# Fitting a nanobody to a Thermus LexA-domain protein

How can one binder satisfy greasy leucines, charged side chains and exposed backbone within a single site? This is the problem posed by a patch of helices, strands and loops on the LexA repressor DNA-binding domain-containing protein from Thermus. All structures here, and all gains or losses in binding, are computed rather than measured.

Target: MTLSFLASLTAKRQETLKAFLVFLAREGRFPTGQELARTMGINPDSVWYRLRALSREGLVSRKGGVYTLTEKGLATVQALGSSVWKDDEEVQKALRLLGYGGAAEDKR

Starting nanobody: QLQLVESGGGLVQAGGSMRLSCAASGSINVIFTGWHRQAPGKQRELVAAINSADTYYDDSVKGRFTISRDNTKNTVYLQMNSLKVEDTAVYYCARLYRGSDLHFYWGQGTQVTVSS

Backbone model:
Amino acid sequence: MTLSFLASLTAKRQETLKAFLVFLAREGRFPTGQELARTMGINPDSVWYRLRALSREGLVSRKGGVYTLTEKGLATVQALGSSVWKDDEEVQKALRLLGYGGAAEDKR
Amino acid sequence: QLQLVESGGGLVQAGGSMRLSCAASGSINVIFTGWHRQAPGKQRELVAAINSADTYYDDSVKGRFTISRDNTKNTVYLQMNSLKVEDTAVYYCARLYRGSDLHFYWGQGTQVTVSS
């Protein structure tokens, strides 16, 4: 995942991906659209449009009303976590649960 | 195929202890295991989680519950001490796996009832 791709993500898409990680860290499962809207404190219709955009980019997928991260989505949040979100404690907790955040281990 | 088998629930007096177990038939591409609980009329909540490097606990159980794993048995445990009536719930084991997408597998749930 390149810095150019990361820079091309809109603030709204980044906020939505961040809320996805926050929900996962707090709840230990994947959210519905309504749960994500509640996490973000915004209108459910607004979240719906953001999730549709993320799905078109191949970053999330929907099954049975629940959204999950794709492999591309996982790589994207890991890259954002190492850069834009490096100082966000809740995001870093979520990434540690997902098996990331061990910078010394990555230096092999 | 992957199956999660929970055991260890039941009835216990307040102040007592209980250990839950979550055994899985396979461990390939597991990211983490979590214990959740759902009390009547409430939403399911994450209680504790573990992966190869870290543990997590909800504030309501810190110091009382301990999550651990035995990789040789592919089993994750939840040791629950100093149990309170408000710990009464159905407890679910969930594991997050990496495949084509990330996927949660859930156990059937085991009832824990703490009586005063």

Numbering runs sequentially along each chain, without an antibody scheme. Residues belong to the binder unless marked as the target's. Each mutant is made from, and compared with, the template: the best design so far.

## R98K+G99A

How does CDR3 respond to two conservative mutations? R98K+G99A is expected to reduce affinity greatly. In the template, R98 forms a salt bridge with target E71, which G99 only grazes. The mutant cannot be placed reliably. Lysine's shorter reach or the loss of glycine's flexibility could be responsible.

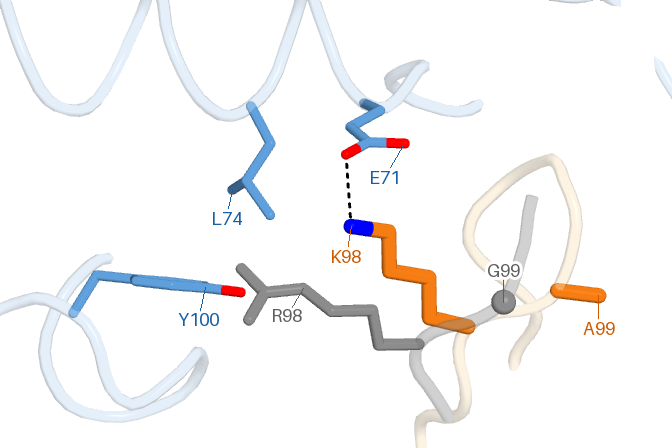
R98K+G99A beside target E71, L74 and Y100, with old side chains gray, new ones orange and target residues blue. Here and below, any dashes link polar atoms that lie close in one sampled model; some don't hold up in repeat predictions, and the text doesn't count them.

## N51Y

What happens when a small CDR2 amide becomes an aromatic ring? A large drop in affinity is expected from N51Y. N51 hydrogen-bonds to the backbone of target R96 and L97, and with tyrosine no dependable complex emerges. The ring is probably too big to reproduce these close polar contacts.

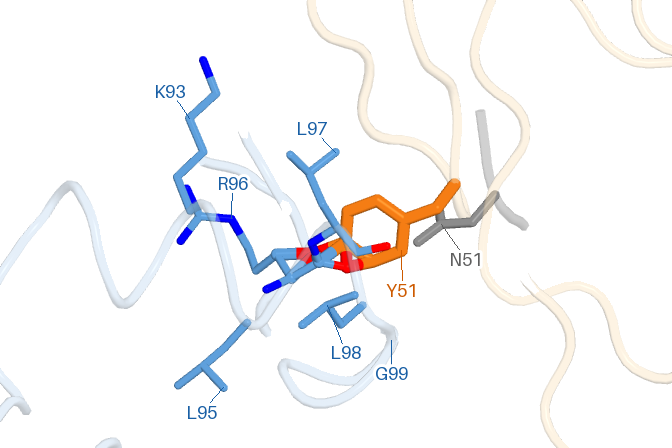
N51Y near target R96, L97 and L98.

## Y56F

Does the hydroxyl at position 56 matter? Removing it with Y56F is expected to enhance affinity, and this mutant becomes the template. Y56 in CDR2 rests against target K93 alone, whereas F56 also reaches target R96 and L97. A fully nonpolar ring plausibly suits the leucine and the carbon stems of the basic residues. Elsewhere, F104 loses contact with target L24.

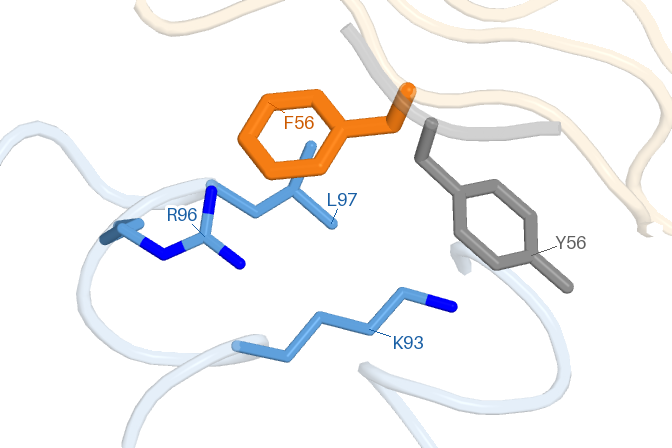
Y56F with target K93, R96 and L97.

## I31V+L96I

Are similar aliphatic side chains interchangeable here? I31V+L96I is expected to reduce affinity sharply. Position 31 in CDR1 still touches target L98, and position 96 in CDR3 still touches target F30. The contacts do not explain the loss, and neither mutation can be singled out.

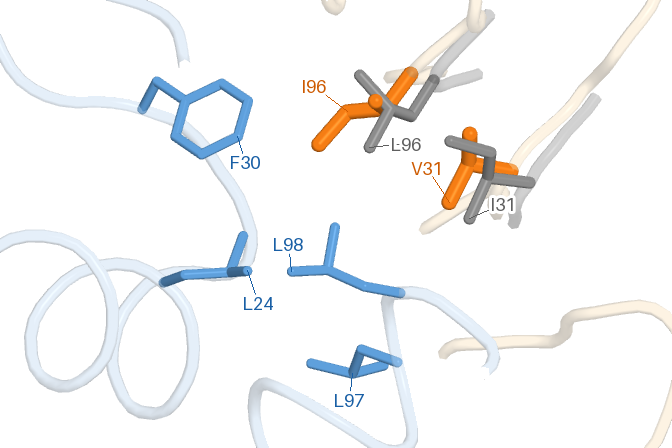
I31V+L96I among target L24, F30, L97 and L98.

## D54E+H103T+F104Q

What comes of lengthening an acid and replacing two rings with polar groups? D54E+H103T+F104Q is expected to enhance affinity, and all three mutations join the template.

D54 has only fleeting contact with target R96 at this stage, while the longer E54 lies against it and forms a salt bridge. H103 skims target K63 and T68, whereas T103 hydrogen-bonds to that lysine. F104 covers target G28, R29 and F30; Q104 stays against the arginine and hydrogen-bonds to the glycine's backbone. Each mutation adds a polar interaction, but their shares are unknown.

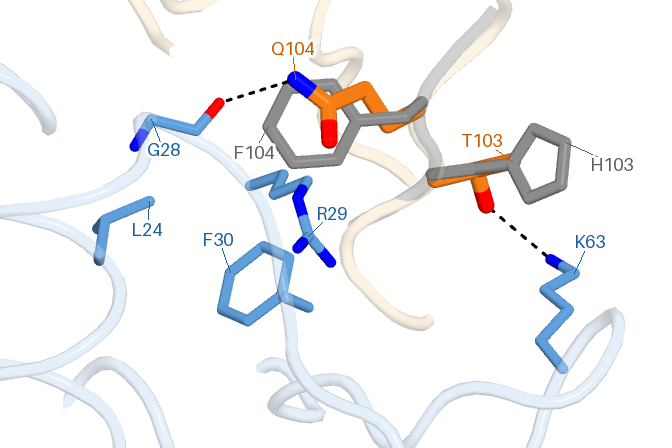
H103T+F104Q with target G28, R29, F30 and K63.

## N29R+F32V+E54D

How do two CDR1 mutations combine with a shorter acid? Affinity is expected to fall steeply with N29R+F32V+E54D, and the mutant's placement is uncertain. N29 has no lasting partner, but F32 nestles among target L24, G28 and L97, and E54 pairs with target R96. Valine may underfill the ring's hydrophobic niche, though the other mutations could contribute.

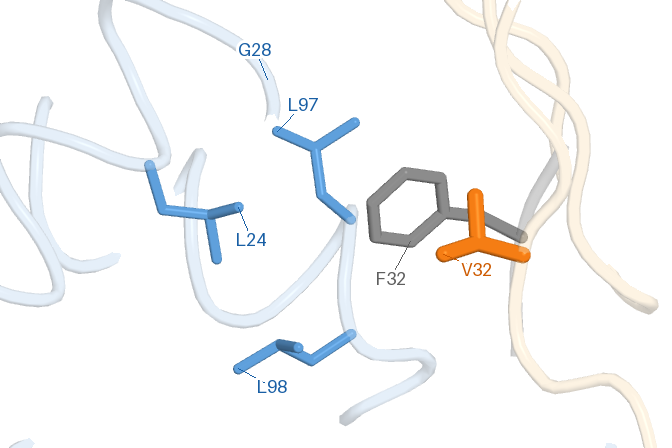
F32V beside target L24, G28, L97 and L98.

## E54D+F56L+Q104F

Suppose positions 54 and 104 revert while 56 becomes leucine: what follows? E54D+F56L+Q104F is expected to reduce affinity. D54 keeps the salt bridge to target R96 but no longer lies along it. L56 also misses that arginine, while retaining target K93 and L97. F104 touches more of the target but gives up the hydrogen bond to target G28. Thinner coverage of the arginine may be part of the cost.

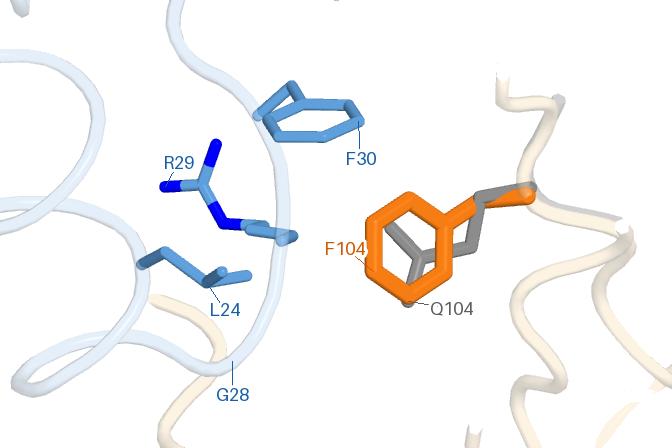
Q104F with target L24, G28, R29 and F30.

## A53L

What does extra bulk do at CDR2 position 53? A53L is expected to leave affinity about the same, so the template keeps alanine. A53 has no consistent partner, and L53 reaches target G99. Touching a loop glycine probably buries too little surface to matter.

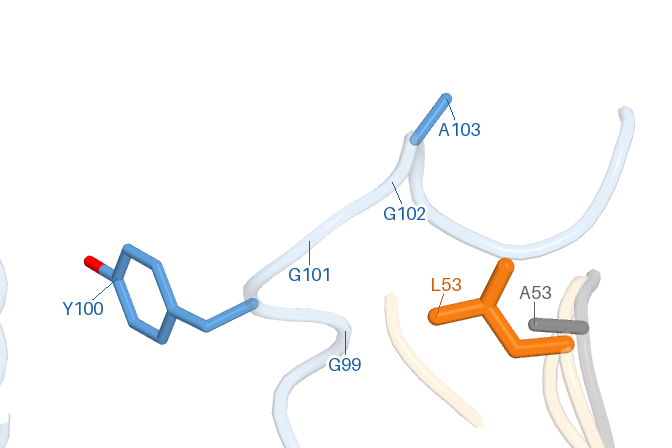
A53L along target residues G99 to A103.

## S100E

Does it matter if CDR3 position 100 becomes acidic? Little change in affinity is expected from S100E, and serine stays. Both residues hydrogen-bond to target E71 from backbone to backbone, which may explain why the side chain counts for little.

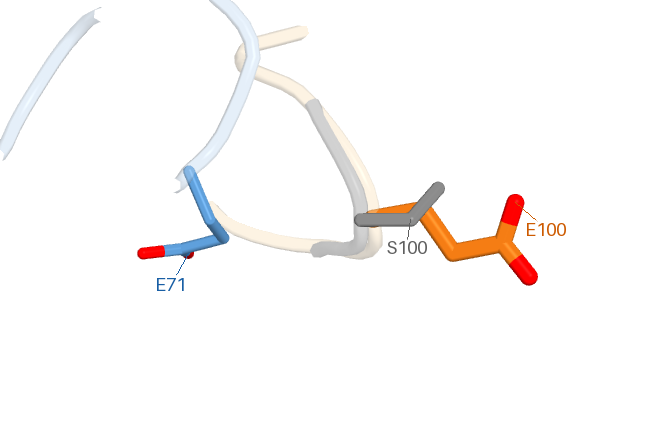
S100E next to target E71.

## E54D+F56Y+Q104F

What if three starting residues return together? E54D+F56Y+Q104F is expected to reduce affinity. D54 scarcely reaches target R96, Y56 retreats to target K93 alone, and F104 trades the hydrogen bond to target G28 for broader packing. D101 also slips off target T70. Because T103 remains, the comparison supports E54, F56 and Q104 as a group.

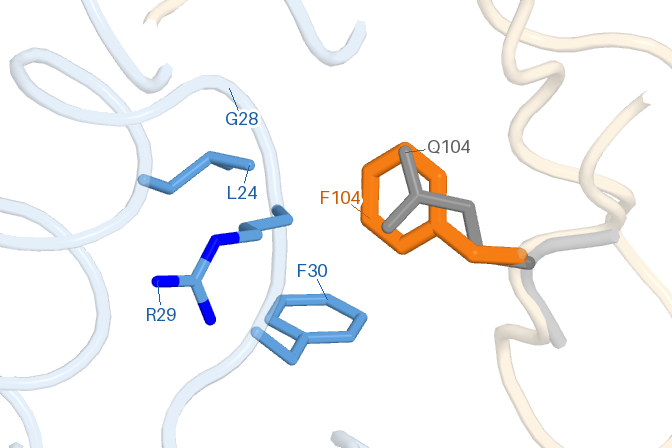
Q104F among target L24, G28, R29 and F30.

## I28W

How does a large ring fare at CDR1 position 28? Expected affinity is essentially unchanged by I28W, which is not retained. Neither side chain engages the target steadily, and a lost contact between D101 and target T70 has no evident cost.

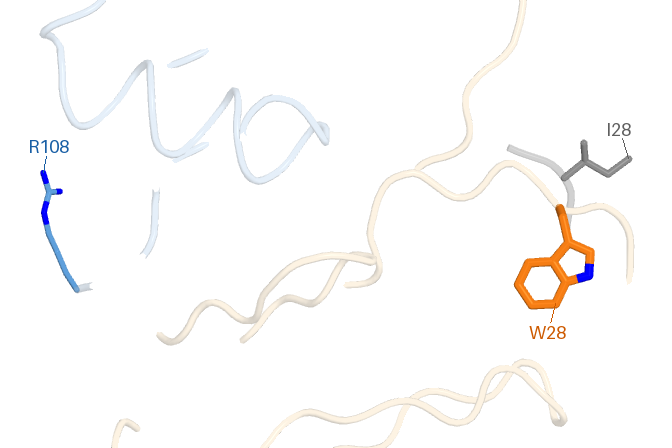
I28W shown with target R108.

## N29R+N51V

What results from replacing two asparagines? N29R+N51V is expected to reduce affinity drastically, and it yields no trustworthy bound structure. N29 has no stable contact to lose, while valine's side chain cannot make N51's hydrogen bonds to target R96 and L97. Position 51 is thus the likelier cause, although N29R is not tested alone.

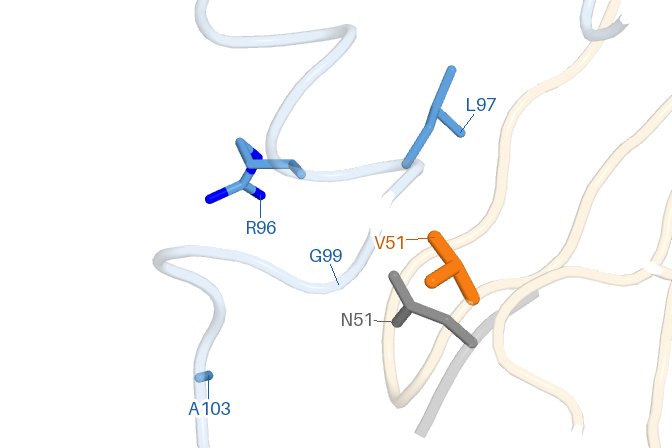
N51V near target R96, L97, G99 and A103.

## I28F+L96H

How do rings at positions 28 and 96 affect the interface? Lower affinity is expected for I28F+L96H. Position 28 remains unengaged, and H96 meets target F30 as leucine does. However, Q104 leaves target R29 and moves its hydrogen bond from the backbone of target G28 to that of target F30. Since tryptophan is tolerated at 28, histidine's different shape or polarity is the more plausible cause.

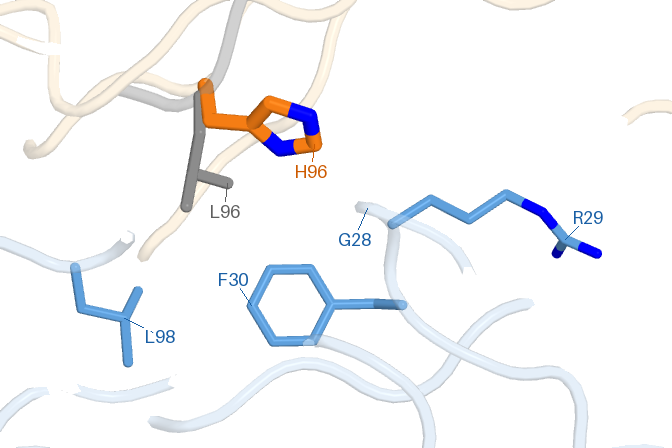
L96H with target G28, R29, F30 and L98.

## I31V+F32S+L102S

What happens when three hydrophobic residues shrink, two of them to serine? I31V+F32S+L102S is expected to reduce affinity severely.

V31 keeps target L98 and adds target G99. S32 hydrogen-bonds to the backbone of target L97 but abandons target L24 and G28. S102 still touches target F30 and L74 and bonds to the backbone of target L69. Yet it loses L102's packing against that leucine, along with the binder's main-chain bonds to target T68 and L69.

Elsewhere, R98 exchanges its salt bridge with target E71 for contacts with target L98 and Y100. N51 and D101 lose hydrogen bonds to target L97 and S61, respectively. The new polar contacts apparently cannot make up for so much disruption.

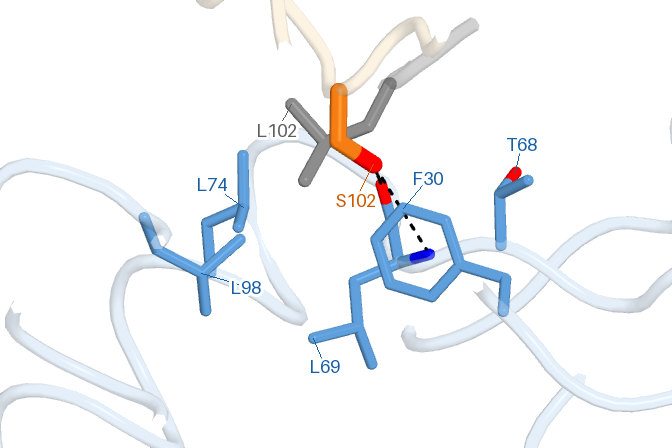
L102S among target F30, T68, L69 and L74.

## I28G+D101I

What is the effect of removing an isoleucine from CDR1 and adding one to CDR3? I28G+D101I is expected to enhance affinity and becomes the template. Position 28 has no steady contact either way. D101 hydrogen-bonds to target S61, forms a salt bridge with target K63 and touches target T70. I101 instead lies across target K63, T68 and T70.

Lysine's stem and the threonine methyl groups offer nonpolar surface, which isoleucine may cover without the cost of stripping water from a charge. A contribution from the binder's new glycine remains possible.

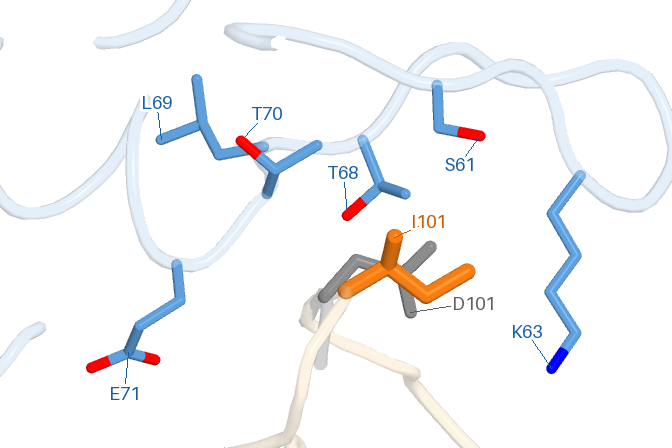
D101I with target S61, K63, T68 and T70.

## F32H+N51G+L102Y

How does the interface take one mutation in each CDR? A major reduction in affinity is expected from F32H+N51G+L102Y, and no convincing complex is found. The mutations alter F32's hydrophobic ring, remove N51's hydrogen-bonding amide and enlarge L102 where it sits among target F30, L69 and L74. Any of these could be responsible.

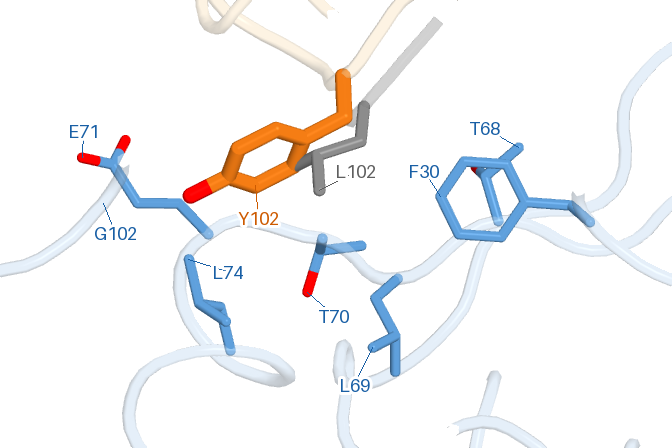
L102Y near target F30, T68, L69 and L74.

## N51Y

What does tyrosine at 51 do in the present template? N51Y is again expected to reduce affinity greatly. This time the binder shifts. Y51 leans on target L97 and bonds to the backbone of target A25, replacing N51's bonds to target R96 and L97. F32 loses target L24 and L97, and framework L46 loses target G28. New contacts made by E54, L96 and R98 evidently do not compensate.

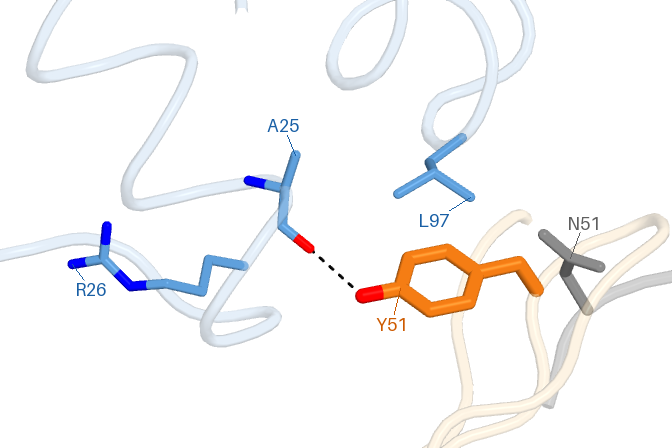
N51Y with target A25, R26 and L97, the old binder overlaid on the new pose.

## L96Y

How does tyrosine compare with leucine at 96? L96Y is expected to reduce affinity. Y96 keeps target F30, adds target R29 and hydrogen-bonds to the backbone of target G28. But Q104 loses those same two contacts and moves to target F30, much as it does with H96. The ring seems to displace a neighbor from its partners.

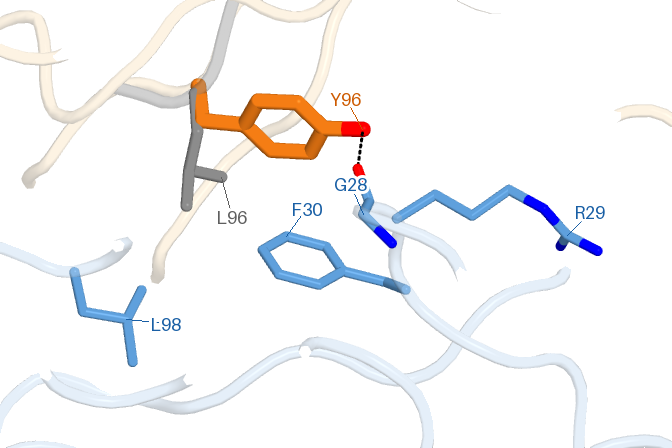
L96Y beside target G28, R29, F30 and L98.

## What this target wants

The best design carries I28G+D54E+Y56F+D101I+H103T+F104Q. Its interface is modelled with confidence, and its expected affinity is far above that of the starting nanobody.

Final nanobody: QLQLVESGGGLVQAGGSMRLSCAASGSGNVIFTGWHRQAPGKQRELVAAINSAETFYDDSVKGRFTISRDNTKNTVYLQMNSLKVEDTAVYYCARLYRGSILTQYWGQGTQVTVSS

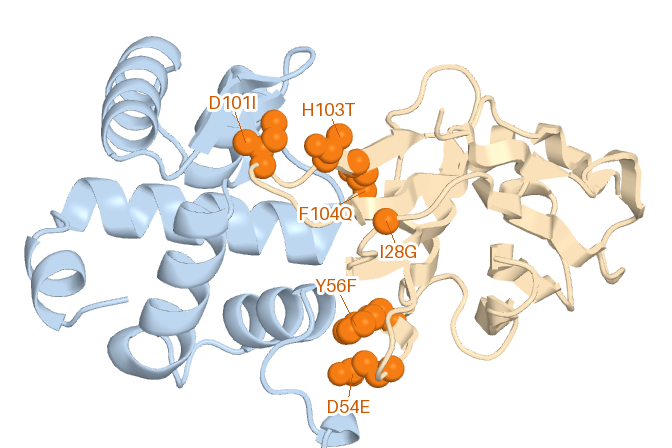
The final complex, with the target pale blue, the binder pale orange and side chains that differ from the start as orange spheres.

The predictions favor closely fitted hydrophobic residues at the center: I31 on target L98, F32 between target L24 and L97, L96 on target F30, and L102 among target F30, L69 and L74. They also favor nonpolar side chains against the target's lysines, with F56 at target K93 and probably I101 at target K63.

Exposed target backbone appears to suit amides, with N51 at target R96 and L97, and Q104 at target G28. Long charged side chains supply the salt bridges, E54 to target R96 and R98 to target E71. Single mutations support N51, F56 and L96, while the other preferences rest on combinations.

The predictions argue against replacing N51, putting a ring at 96, or making F32 and L102 smaller or more polar. Added bulk at 28 or 53, or an acid at 100, is expected to gain little.